Antibody design against proline iminopeptidase

The target is proline iminopeptidase from the Telluria group, or possibly one domain of it. The site covers two helices, neighbouring loops and a short stretch of strand.

Target sequence: MDQGITAPLRFGLSERIIQSLTEVFSRFPEVEEVLVHGSRATGGYKPHSDIDLAVIAPAMTEREFSRLWNMLDDLPILFKLDVVLFEQVTRPALKQNIQDKGVPLYRRADLDQPGPGEPGDPGRTGTVR

Starting antibody Fv: VH: QVQLLESGAVLARPGTSVKISCKASGFTFNSLLMHWVKQRPGQGLEWIGGNNPFRNRTMYDPKFQGRVTITADTSTSTVFMELSSLRSEDTAVYYCARRENSALAYWGQGTLVTVSS VL: DIQMTQSPSSLSASVGDRVTITCKASQDVKNILSWYQQKPEKAPKSLIYYADRLKDGVPSRFSGSGSGTDYTLTISSLQPEDFATYYCLQGYDNPWTFGGGTKVEIK

Residues are numbered sequentially along each chain. All structures and binding effects here are computed, not measured, and may be mistaken. Each mutant is made from and compared with the baseline, the best design so far.

The first mutant combines heavy-chain F29W, M59D and S102K. In the target, Phe29 packs on Pro76, Met59 grazes Asn70 and Asp73, and Ser102 hydrogen-bonds to Asp74. The mutant scores far below the baseline and has no reliable pose. Added bulk or an acid near Asp73 could be responsible, but the changes cannot be separated.

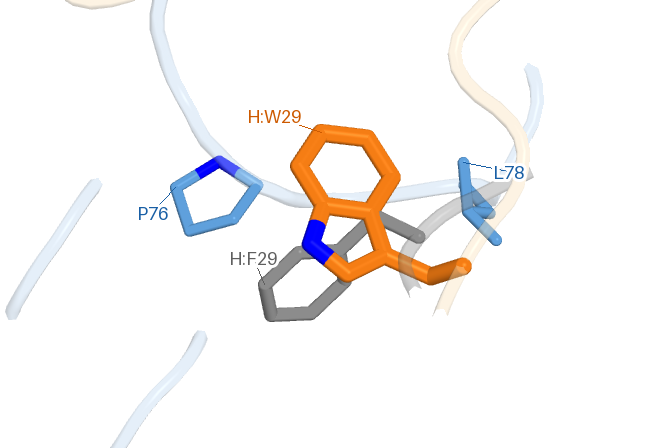
Heavy-chain F29W, overlaid on the earlier pose near Pro76 and Leu78, with the old side chain gray, the new one orange and target residues blue. Throughout, dashed lines are the polar contacts of just the one model drawn; some don't hold up in repeat predictions, and the text doesn't count them.

Heavy-chain F54L changes a CDR-H2 residue that packs on target Leu78 and forms a backbone hydrogen bond with Leu81. It is a predicted gain and becomes the baseline. Leucine keeps both interactions, so the contacts do not explain the gain; a smaller hydrophobic group may simply fit better.

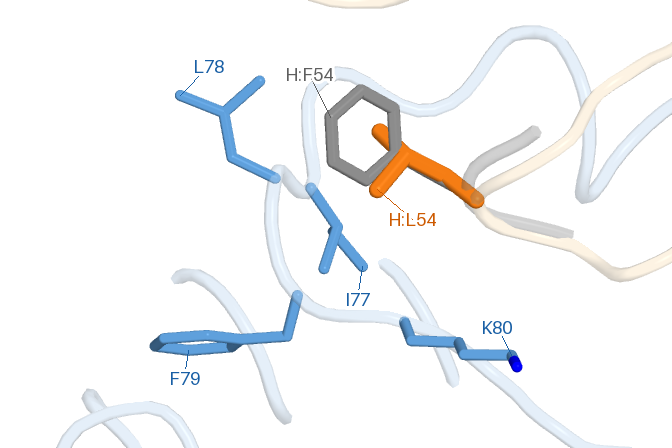
Heavy-chain F54L beside target Ile77, Leu78, Phe79 and Lys80.

Heavy-chain R55M replaces an arginine that packs on target Trp69 and Leu81 and hydrogen-bonds to the backbone of Leu72, Leu75, Ile77 and Phe79. The mutant is superior by the score and is kept. Methionine gives up those bonds but packs on Trp69, Ile77, Lys80 and Leu81, while heavy-chain Leu54 gains target Phe79 and Lys80. This largely hydrophobic patch probably prefers a flexible nonpolar group to a buried charge.

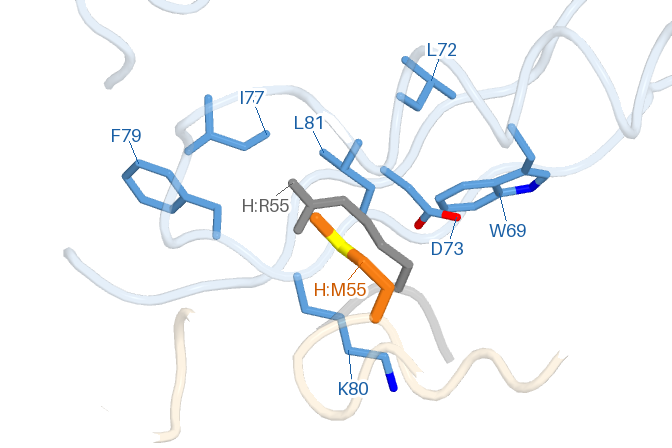
Heavy-chain R55M among target residues including Trp69, Ile77, Lys80 and Leu81.

Heavy-chain S31D and E100Y come with light-chain K30R, all at positions without steady target contact. The result is a predicted loss. Tyr100 only brushes target Asp74 and the others still make no lasting contact, leaving the cause unclear.

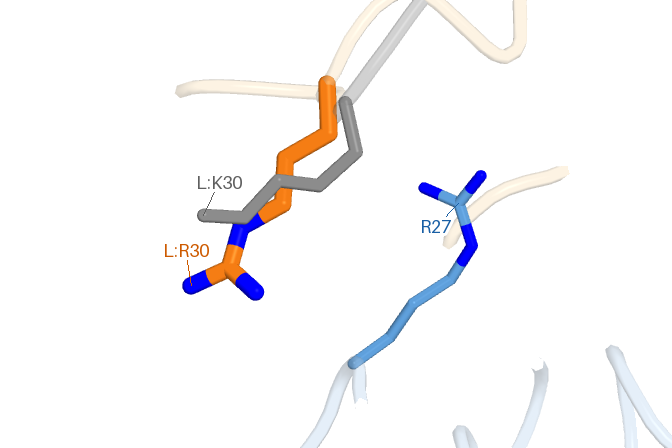
Light-chain K30R near target Arg27.

Heavy-chain R99N removes a CDR-H3 arginine that forms a salt bridge with target Asp74 and hydrogen-bonds to the Asn70 backbone. This is predicted to diminish binding sharply, and no dependable pose emerges. Asparagine is short and neutral, so it probably leaves Asp74 without a positive partner.

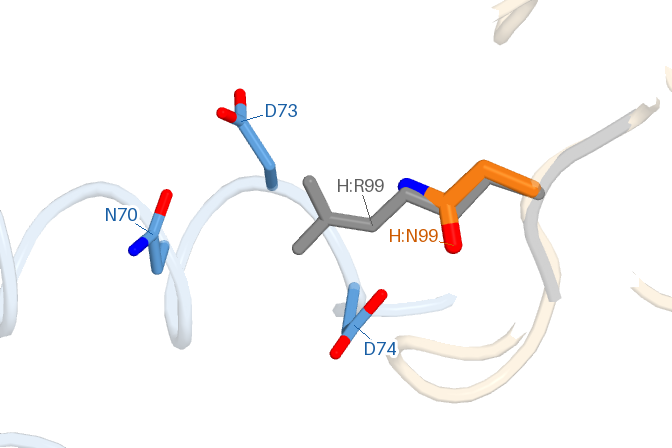
Heavy-chain R99N, overlaid on the earlier pose near target Asn70, Asp73 and Asp74.

Heavy-chain R99S replaces the same arginine, alongside light-chain K30R and W96R. Lys30 has no steady contact, and Trp96 grazes target Asn70. The mutant scores above the baseline, and all three changes carry forward. Arg96 now forms the salt bridge to target Asp74, Ser99 hydrogen-bonds to that aspartate, and Arg30 pairs with target Glu30 and Glu64. Heavy-chain Ser102 loses its bonds to Asp74, while the neighbouring Asn101 gains a backbone bond there. Heavy-chain Glu100 settles on target Pro76, and light-chain Ile32 on Met71. Set beside R99N, this suggests that Asp74 needs a positive partner from either chain, although no single change can take the credit.

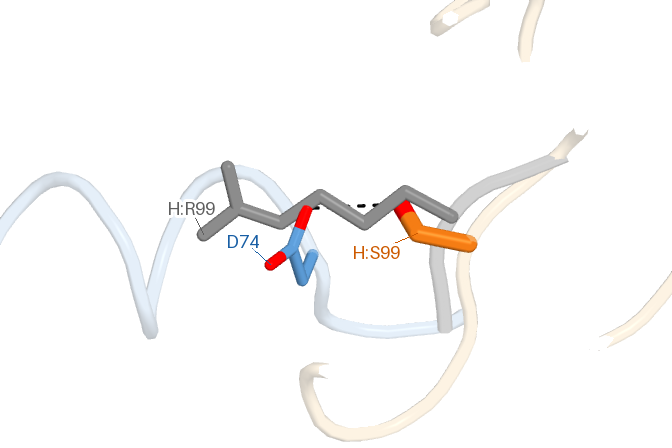
Heavy-chain R99S beside target Asp74, with the old binder overlaid on the new pose.

Heavy-chain L33G and R57K are combined with light-chain Y92N. Leu33 packs on target Asp73, while Arg57 bridges to that aspartate and lies against Trp69. Tyr92 packs on target Phe28, Glu64 and Arg67 and hydrogen-bonds to the latter two and Asn70. A large predicted loss follows, with no trustworthy pose. Every replacement is smaller, so lost packing is a plausible cause.

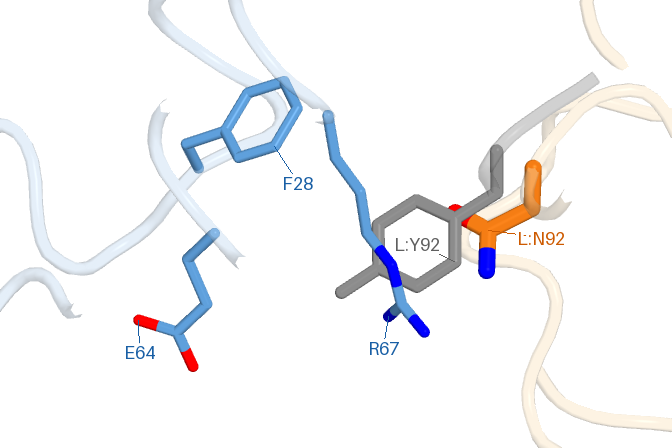
Light-chain Y92N near target Phe28, Glu64 and Arg67.

Light-chain N31E alters a CDR-L1 residue that just reaches target Arg27. The score is essentially unchanged, and the baseline stays. Despite its complementary charge, glutamate also only grazes the arginine.

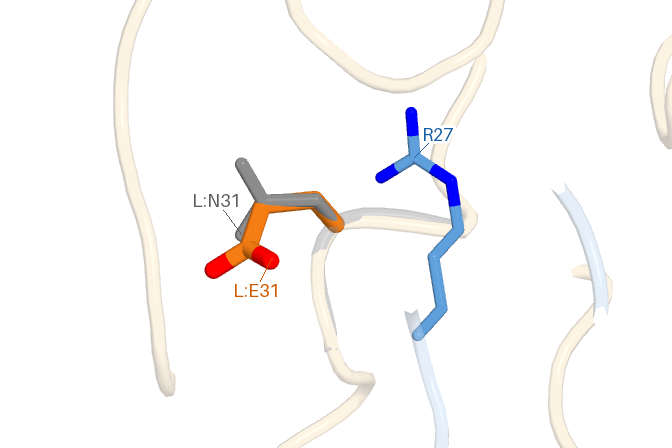
Light-chain N31E beside target Arg27.

Heavy-chain R57M accompanies light-chain Y50M and N94S. Arg57 holds target Trp69 and Asp73, Tyr50 packs on target Glu23, Arg27 and Met71, and Asn94 hydrogen-bonds to target Asn70. The mutant is far inferior by the score and cannot be placed reliably. Methionine cannot form the Asp73 salt bridge, which may matter, though the light-chain changes could contribute.

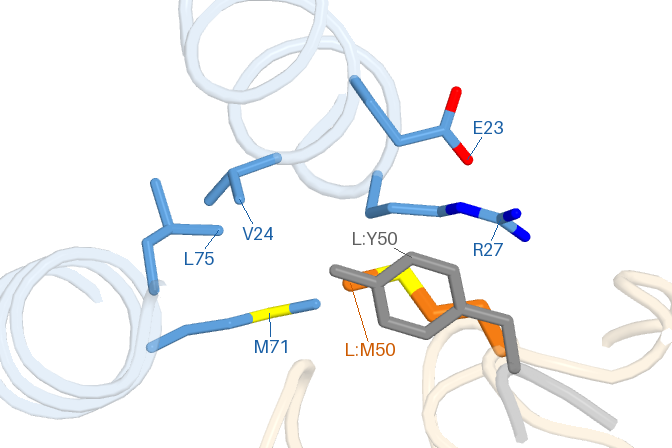
Light-chain Y50M near target residues including Glu23, Arg27 and Met71.

Light-chain V29I enlarges a CDR-L1 residue with no steady target contact. It scores about level with the baseline and is not adopted. Isoleucine makes no lasting contact either, which likely explains the tie.

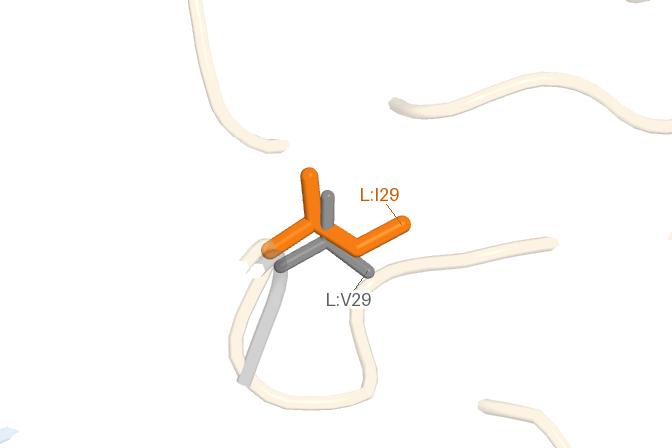
Light-chain V29I, with no target residue close enough to draw.

Heavy-chain F29L, M55P and S102E come next. Phe29 now lacks steady contact, Met55 packs on target Trp69, Lys80 and Leu81, and Ser102 skims target Met71 and Asp74. Together they are predicted to diminish binding greatly, and the pose is uncertain. Proline may distort CDR-H2 and forfeit its packing, while glutamate may repel Asp74.

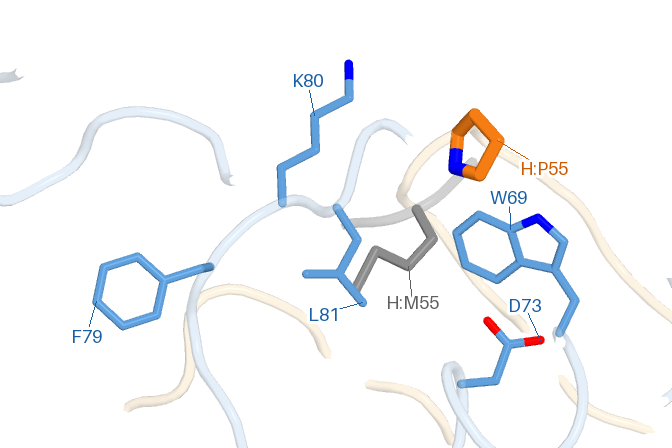
Heavy-chain M55P, overlaid on the earlier pose near target Trp69, Lys80 and Leu81.

Heavy-chain E100Y is tried alone, now that Glu100 packs on target Pro76. There is no clear predicted gain or loss, so the baseline stands. Tyrosine packs on the same proline, apparently an even exchange.

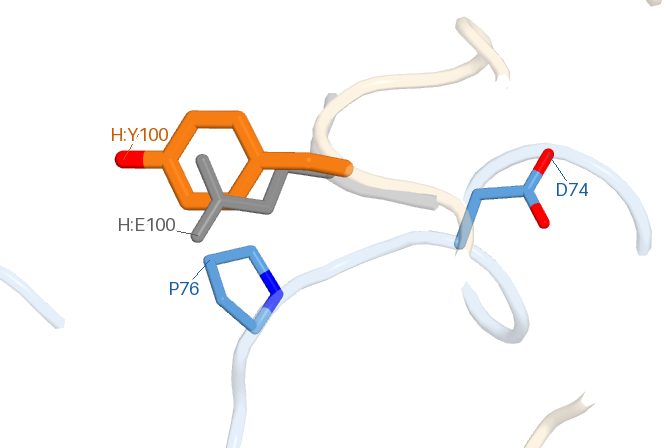
Heavy-chain E100Y beside target Asp74 and Pro76.

Light-chain D93I replaces a CDR-L3 aspartate that forms salt bridges with target Arg63 and Arg67. It scores below the baseline. Isoleucine still packs on Arg67, but the bridges disappear, as does light-chain Tyr92's packing on target Glu64. These arginines appear to favor an acidic partner.

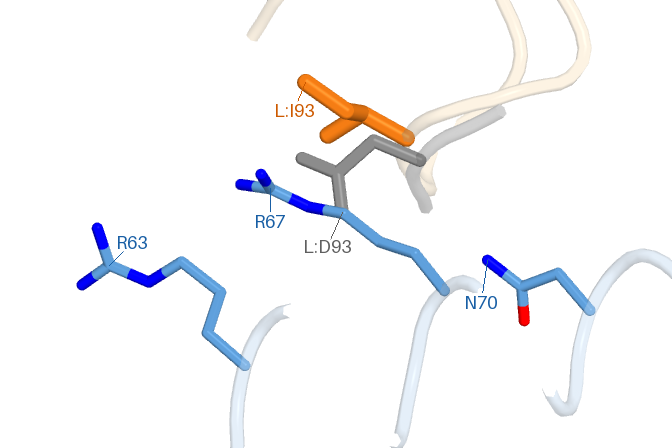
Light-chain D93I near target Arg63, Arg67 and Asn70.

Light-chain I32Q changes a residue that packs on target Met71. The mutant is inferior by the score. Glutamine keeps that contact, but light-chain Tyr50 loses its packing on target Glu23. A polar amide is probably a poorer match for methionine.

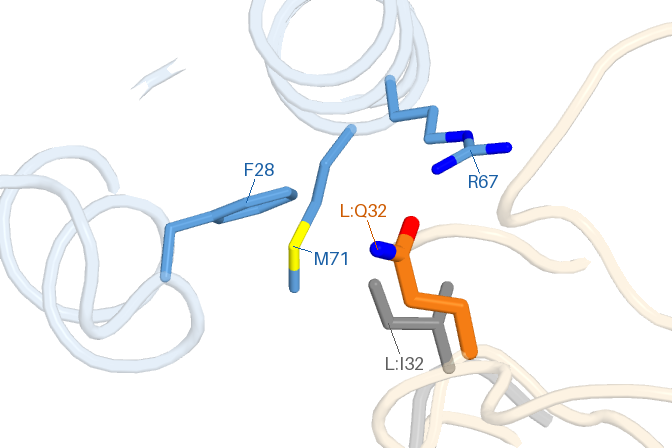
Light-chain I32Q near target Phe28, Arg67 and Met71.

Heavy-chain E100Y and light-chain N31E return with light-chain Y50I. Glu100 rests on target Pro76, Asn31 grazes Arg27, and Tyr50 packs on Glu23, Arg27 and Met71. The combination is predicted to boost binding and becomes the baseline. Tyr100 stays on Pro76, Ile50 only lightly touches Arg27 and Met71, and Glu31 now forms a salt bridge with Arg27. Heavy-chain Phe29 and Leu33 gain packing on target Leu78 and Asp74, respectively. E100Y and N31E are each neutral alone, so removing the Tyr50 ring may make room for the bridge, but Y50I is never tested by itself.

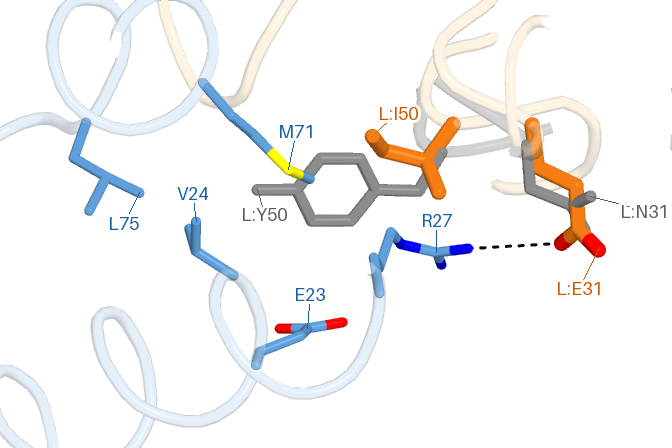
Light-chain Y50I and N31E near target residues including Glu23, Arg27 and Met71.

Heavy-chain N30M alters a CDR-H1 residue that brushes target Leu78. The score hardly moves, and the change is not kept. Methionine finds no steady contact, and heavy-chain Phe29 loses its packing on Leu78, suggesting that this edge contributes little.

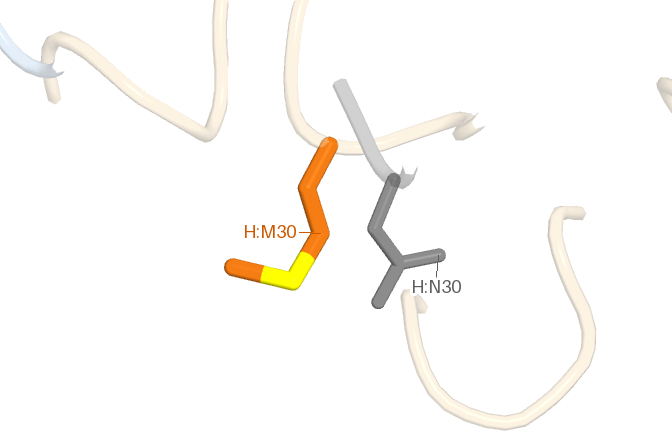
Heavy-chain N30M, with the old binder overlaid on the new pose and no target residue close enough to draw.

Heavy-chain L54Y and R57E are joined by light-chain Y92E. Leu54 packs on target Leu78, Phe79 and Lys80, Arg57 bridges to Asp73, and Tyr92 contacts Phe28, Glu64, Arg67 and Asn70. The mutant scores far below the baseline, without a credible pose. The new glutamates may repel target Asp73 and Glu64, and tyrosine restores bulk where leucine outscores phenylalanine.

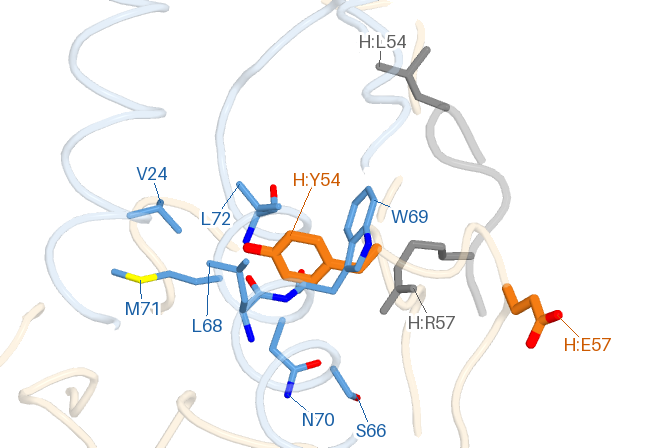
Heavy-chain L54Y and R57E, overlaid on the earlier pose near target residues including Trp69, Asn70 and Met71.

The best design carries heavy-chain F54L, R55M, R99S and E100Y with light-chain K30R, N31E, Y50I and W96R. It scores far above the start, and its interface is confidently predicted.

Final sequence: VH: QVQLLESGAVLARPGTSVKISCKASGFTFNSLLMHWVKQRPGQGLEWIGGNNPLMNRTMYDPKFQGRVTITADTSTSTVFMELSSLRSEDTAVYYCARSYNSALAYWGQGTLVTVSS VL: DIQMTQSPSSLSASVGDRVTITCKASQDVREILSWYQQKPEKAPKSLIYIADRLKDGVPSRFSGSGSGTDYTLTISSLQPEDFATYYCLQGYDNPRTFGGGTKVEIK

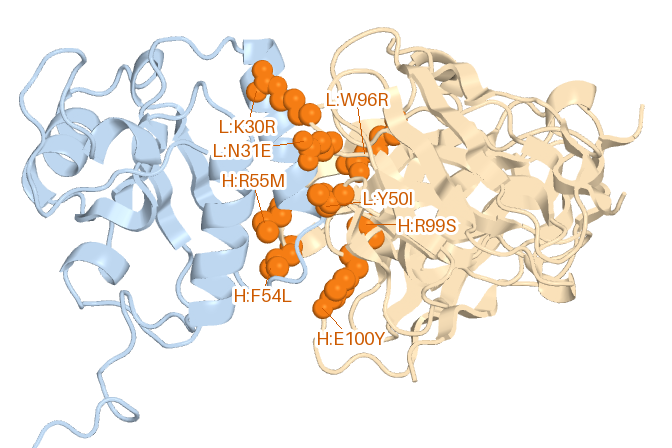
The final complex, with the target pale blue, the binder pale orange and side chains that differ from the start as orange spheres.

The predictions favor positive partners for the target's central aspartates: heavy-chain Arg57 for Asp73, and light-chain Arg96, supported by heavy-chain Ser99 and His35, for Asp74. They favor nonpolar side chains at heavy-chain Leu54 and Met55 against target Trp69 and the Leu78 to Leu81 stretch, and at light-chain Ile32 against target Met71. Nearby light-chain charges complement the target, with Asp93 facing Arg63 and Arg67, Glu31 facing Arg27, and Arg30 facing Glu30 and Glu64.

The predictions argue against leaving target Asp74 without a cation, making light-chain position 93 hydrophobic or 32 polar, and returning to phenylalanine at heavy-chain 54 or arginine at 55. Heavy-chain Arg57 and light-chain Tyr92 look worth preserving, since every mutant that replaces either scores far lower, though always with other changes present.